Side-chain choices in a minibinder for a bacterial SprT-like domain-containing protein

The target is a bacterial SprT-like domain-containing protein: MRDNKWLENLFDEMWEKYFFDVRRANQIEVKFSRKARTRLGSIRMTRDKKKSIILLNGLFRDSLIPTQVVEGVLAHEIVHYAHGFCSPLKRQHRHPHKGGVVKNEMVSRGLEHQYRIEKAWTKDNFVKEVSL

The starting binder is: SEEEEEELFDRIDEELYDLKVKTLTANAEELRAIMKRAKEIIKFIEENGLANLYGSNVEVAEEVYELAKKRLAEQ

All structures and binding outcomes here are computed, so they are plausible estimates rather than measurements.

Step 1. Is a binder carrying p.Asp13Ile better than, worse than or tied with the starting design?

Prediction: Worse. The substitution replaces an acid on helix 1 with a branched hydrocarbon. Neither design settles reliably on the target, so contacts cannot explain the loss. The starting design remains the current lead.

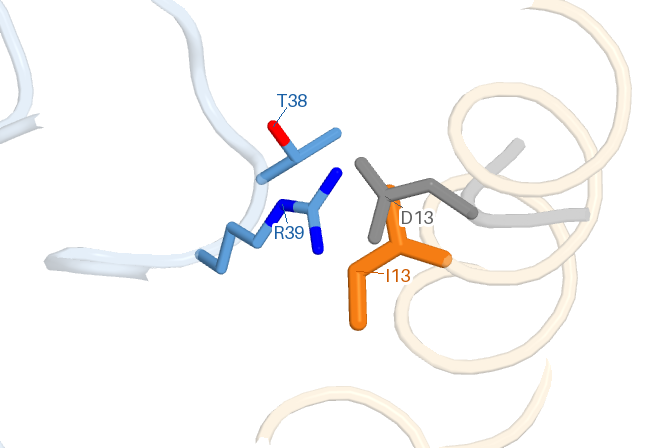
Binder p.Asp13Ile near target Thr38 and Arg39, with the old side chain gray, the new one orange and target residues blue. Here and below, any dashes link polar atoms that lie close in one sampled model; the description keeps to bonds found in a majority of the models.

Step 2. Relative to the current lead, would p.Phe9Ser + p.Gly55Lys raise or lower binding?

Prediction: Lower it, most likely. Helix 1 loses an aromatic ring and helix 3 gains a long, positive side chain. Without a trustworthy model of the complex, neither can be singled out.

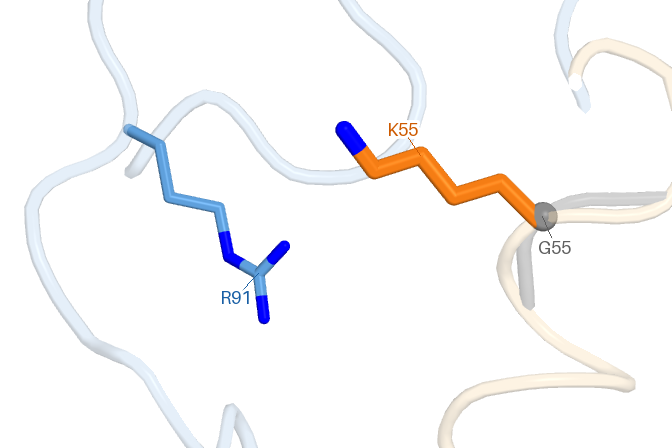
Binder p.Gly55Lys near target Arg91, with the old binder laid onto the new pose.

Step 3. Does p.Glu6Arg + p.Tyr17Leu disrupt association with the target?

Prediction: Yes, association is expected to suffer. Helix 1 undergoes a charge reversal and loses a phenol ring, but the binder's placement is too uncertain to show which matters.

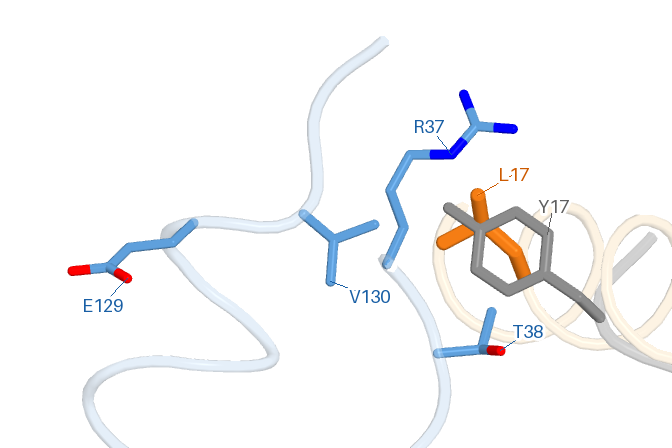
Binder p.Tyr17Leu near target Arg37, Thr38, Glu129 and Val130.

Step 4. How does p.Glu6His + p.Asp13Glu compare with the current lead?

Prediction: It probably underperforms. One helix 1 acid is removed and another lengthened, again with no dependable contacts to interpret.

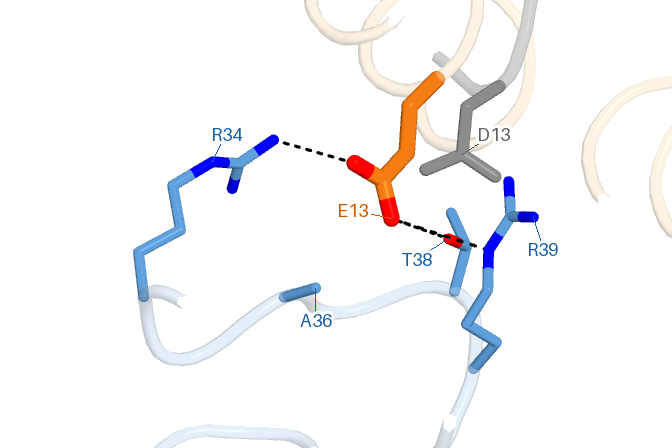
Binder p.Asp13Glu near target Arg34, Ala36, Thr38 and Arg39.

Step 5. If the current lead acquires p.Glu5Ser + p.Val21Gly, which way does binding move?

Prediction: Probably nowhere. Both substitutions trim helix 1 side chains, the binding geometry stays unresolved, and neither is kept.

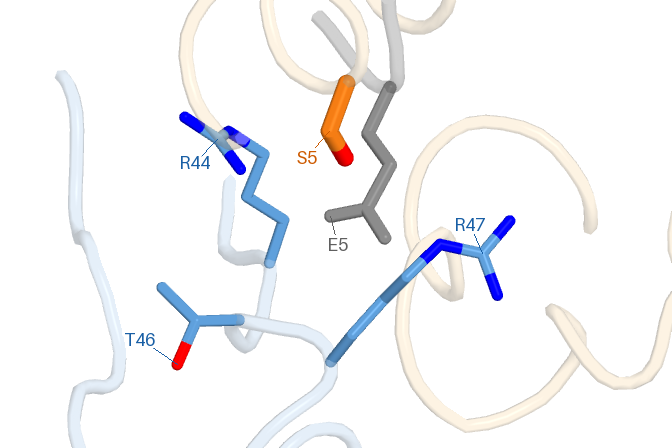
Binder p.Glu5Ser near target Arg44, Thr46 and Arg47.

Step 6. Could p.Asn52Gln weaken the interaction?

Prediction: Unlikely; it should stay similar. The longer amide in this binder loop only grazes target Met45, Gly84, Cys86 and Arg91, apparently too lightly to help. The lead is unchanged.

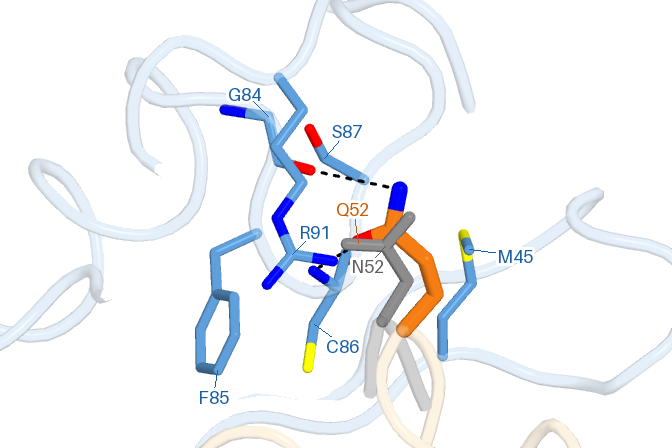
Binder p.Asn52Gln near target Met45, Gly84, Cys86 and Arg91.

Step 7. Is p.Asn57Glu better, worse or a tie?

Prediction: Worse. Helix 3 gains a negative charge, but no well-defined complex emerges to show why that hurts. The starting design still leads.

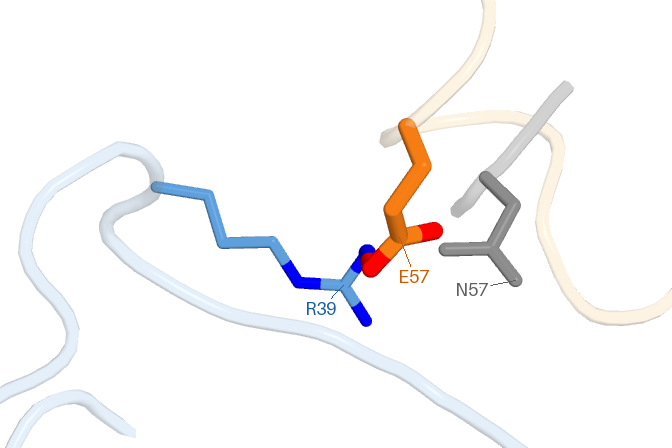
Binder p.Asn57Glu near target Arg39.

Step 8. Would p.Glu5Asp + p.Asn52Glu be expected to raise or lower binding?

Prediction: Raise it greatly, most likely. The binder now takes a definite position. Its Asp5, on helix 1, lies against target Arg47 and forms a salt bridge with it, while its loop residue Glu52 rests on target Met45 and pairs with target Lys49. Since the similarly sized, neutral glutamine gives no gain at position 52, charge plausibly matters, although neither substitution is tested alone. Both enter the current lead.

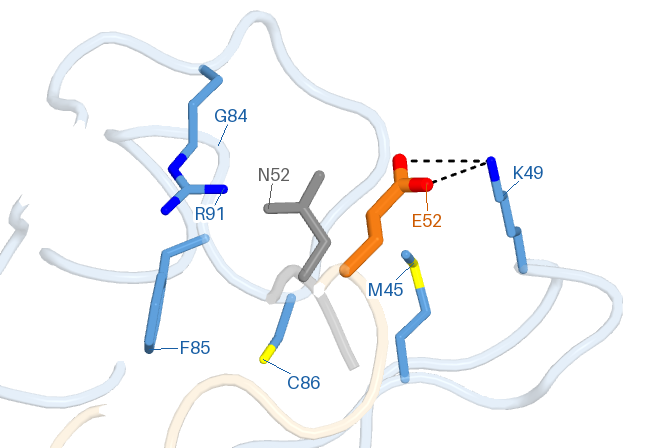
Binder p.Asn52Glu near target Met45, Lys49, Cys86 and Arg91.

Step 9. Does p.Tyr17Leu + p.Glu59Ser disrupt association?

Prediction: Yes, the modelled association is severely disrupted. In the lead, binder Tyr17 lies against target Arg37, Thr38 and Phe126, and binder Glu59, on helix 3, against target Phe85 and His97. With both shortened, the binder loses its definite placement, perhaps because both helices give up support. The pair is discarded.

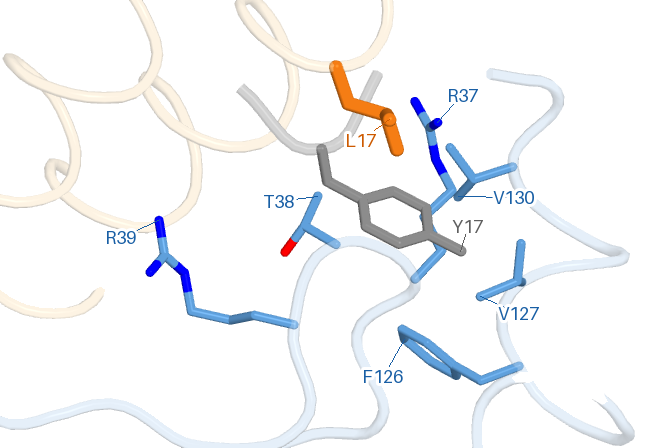
Binder p.Tyr17Leu near target Arg37, Thr38 and Phe126.

Step 10. How does p.Asp18Gln fare against the current lead?

Prediction: It probably falls short. Binder Asp18, on helix 1, forms a salt bridge with target Arg37, whereas neutral glutamine finds no lasting partner. The bridge from binder Glu6 to target Lys31 also disappears. Lost charge pairing is the likely cost, and Asp18 stays.

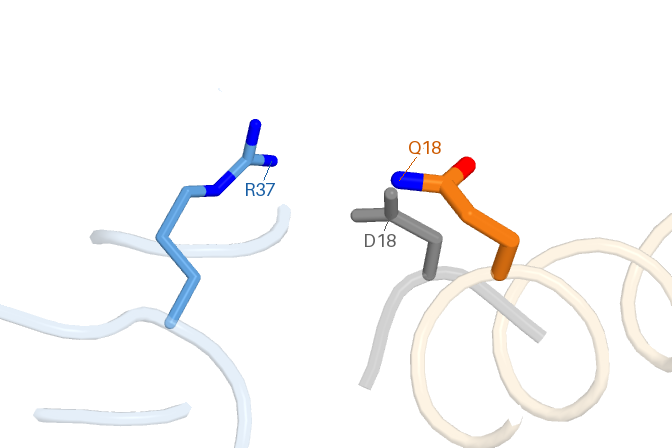
Binder p.Asp18Gln near target Arg37.

Step 11. Suppose the current lead acquires p.Glu62Leu: where does binding go?

Prediction: It probably stays flat. Binder Glu62, on helix 3, only brushes target His95, and leucine makes no persistent contact, suggesting a peripheral position. A new contact between binder Leu24 and target Val130 brings no evident benefit, and the substitution is dropped.

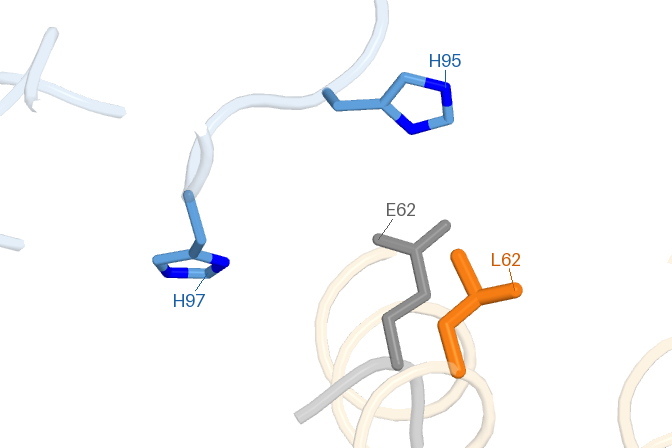
Binder p.Glu62Leu near target His95 and His97.

Step 12. Could p.Tyr17Asp + p.Leu53Ala weaken the interaction?

Prediction: Unlikely; it should strengthen it greatly. Binder Asp17 gives up the tyrosine's contact with target Phe126 but nestles against target Ala36, Arg37 and Thr38. In that target loop it hydrogen-bonds to the Arg37 and Thr38 backbone and the Thr38 side chain, and forms a salt bridge with Arg34. A compact carboxylate seems well suited to a basic loop offering hydrogen-bond donors.

On helix 3, binder Ala53 keeps the backbone hydrogen bond with target Met45 while shedding leucine's packing against target Met45, Thr46 and Arg47. Elsewhere, binder Asp13 switches from target Thr38 to Arg34, binder Lys20 meets target Thr38, and binder Phe9 leaves target Ser42. The credit cannot be divided, and both substitutions are carried forward.

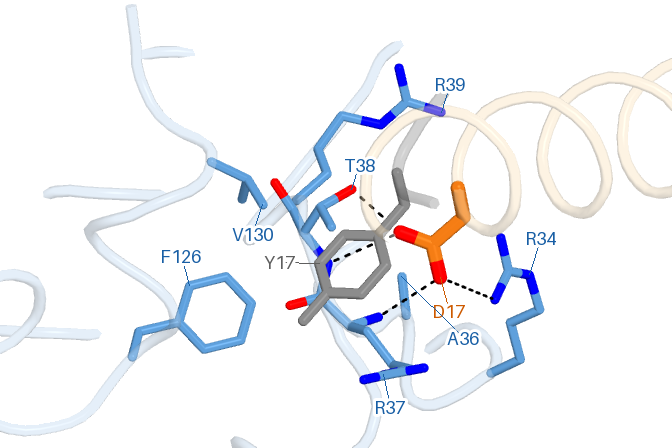
Binder p.Tyr17Asp near target Arg34, Ala36, Arg37, Thr38 and Phe126.

Step 13. Which tag fits p.Glu63Lys: better, worse or tie?

Prediction: Tie. On helix 3, lysine reaches target Leu132, where the lead's glutamate has no stable contact. Other contacts shift: binder Arg71 pairs with target Glu129, for example, while binder Val60 leaves target Arg39. Gains and losses may cancel, and the lead stands.

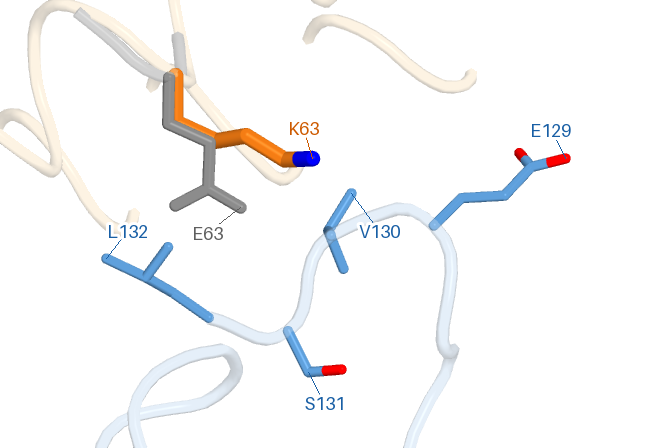
Binder p.Glu63Lys near target Glu129, Val130, Ser131 and Leu132.

Step 14. Relative to the current lead, would p.Tyr54Leu raise or lower binding?

Prediction: Raise it, most likely. The helix 3 tyrosine has no consistent partner, but leucine packs against target Arg44, a strand residue. Binder Glu6, Asp10 and Asp13 also gain salt bridges to that arginine, while the Glu6 bridge to target Lys31, the Asp13 bridge to target Arg34 and binder Asp5's packing on target Arg47 lapse. The smaller side chain may let Arg44 settle among the helix 1 acids. Leu54 joins the lead.

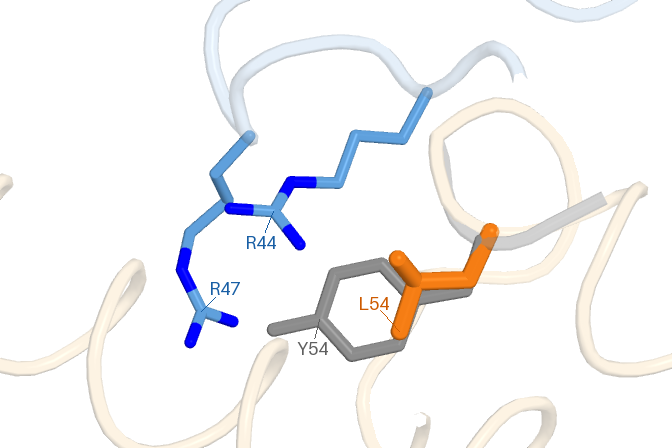
Binder p.Tyr54Leu near target Arg44 and Arg47.

Step 15. Does p.Asn48Lys + p.Glu52Trp disrupt association?

Prediction: Yes, weaker association is expected. Binder Asn48, on helix 2, has a backbone hydrogen bond with target Arg47, whereas lysine merely skims that like-charged residue. Binder Trp52 still touches target Lys49 but cannot form the salt bridge. Binder Asp13 and Leu54 also lose target Arg44, and binder Ala53 loses packing with target Met45. Either substitution could be responsible, and neither is kept.

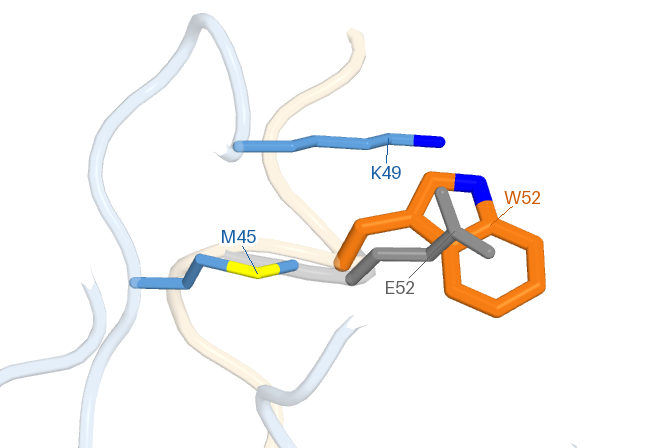
Binder p.Glu52Trp near target Met45 and Lys49.

Step 16. How does p.Ala33Lys + p.Ser56Phe compare with the current lead?

Prediction: It probably matches it. Binder position 33, on helix 2, does not engage the target in either form. On helix 3, binder Ser56 hydrogen-bonds to the backbone of target Ile43, whereas phenylalanine lies against target Arg39, Ser42, Phe85, His97 and Leu132. Losing that bond, along with the contacts of binder Asp13 and Leu54 with target Arg44, may offset the added packing. The lead is retained.

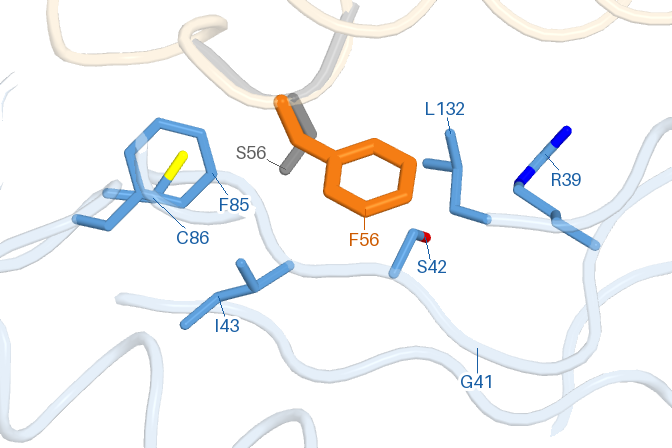
Binder p.Ser56Phe near target Arg39, Ser42, Ile43, Phe85 and Leu132.

Step 17. If the current lead acquires p.Ser56Phe alone, which way does binding move?

Prediction: Probably nowhere. The ring again trades the hydrogen bond for packing, here against target Arg39, Ser42, Phe85 and His97. Binder Asp17 gains a salt bridge with target Arg39 as binder Asp13 loses its bridge with target Arg44. The exchange appears even, so Ser56 stays.

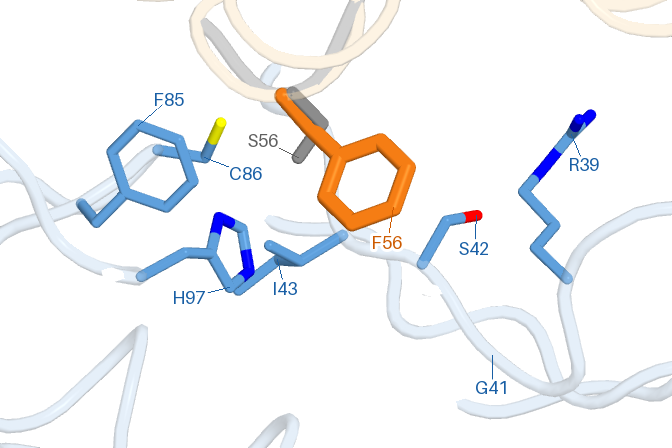
Binder p.Ser56Phe near target Arg39, Ser42, Ile43, Phe85 and His97.

The best design overall comes from step 14 and carries p.Glu5Asp + p.Tyr17Asp + p.Asn52Glu + p.Leu53Ala + p.Tyr54Leu. Its interface is confidently modelled, and it is predicted to far outperform the start: SEEEDEELFDRIDEELDDLKVKTLTANAEELRAIMKRAKEIIKFIEENGLAEALGSNVEVAEEVYELAKKRLAEQ

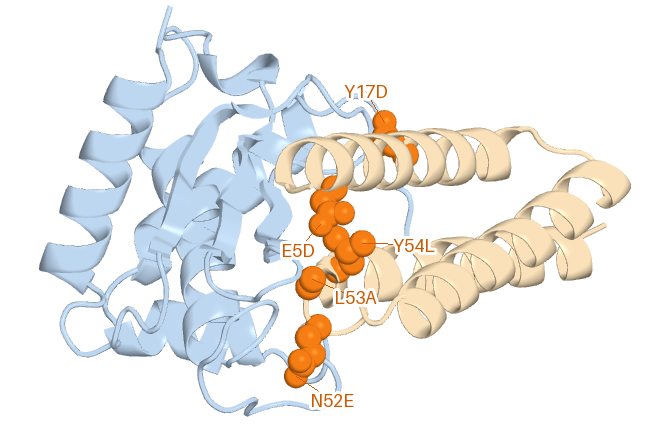
The final complex, with the target pale blue, the binder pale orange and side chains that differ from the start as orange spheres.

For this target, the predictions favor an acidic binder face meeting arginines and lysines. On helix 1, binder Asp5 pairs with target Arg47, binder Glu6, Asp10 and Asp13 with target Arg44, and binder Asp18 with target Arg37. A short acid at binder position 17 hydrogen-bonds to the target loop at Arg37 and Thr38, and glutamate at binder position 52 reaches target Lys49.

On helix 3 they favor modest side chains: alanine at 53, whose backbone bonds to target Met45, and leucine rather than tyrosine at 54, against target Arg44. Serine suffices at 56, where added bulk brings no predicted gain. The predictions argue against replacing binder Asp13 or Asp18 with the neutral residues tried, adding an acid at 57, shortening 17 and 59 together to leucine and serine, or combining lysine at 48 with tryptophan at 52.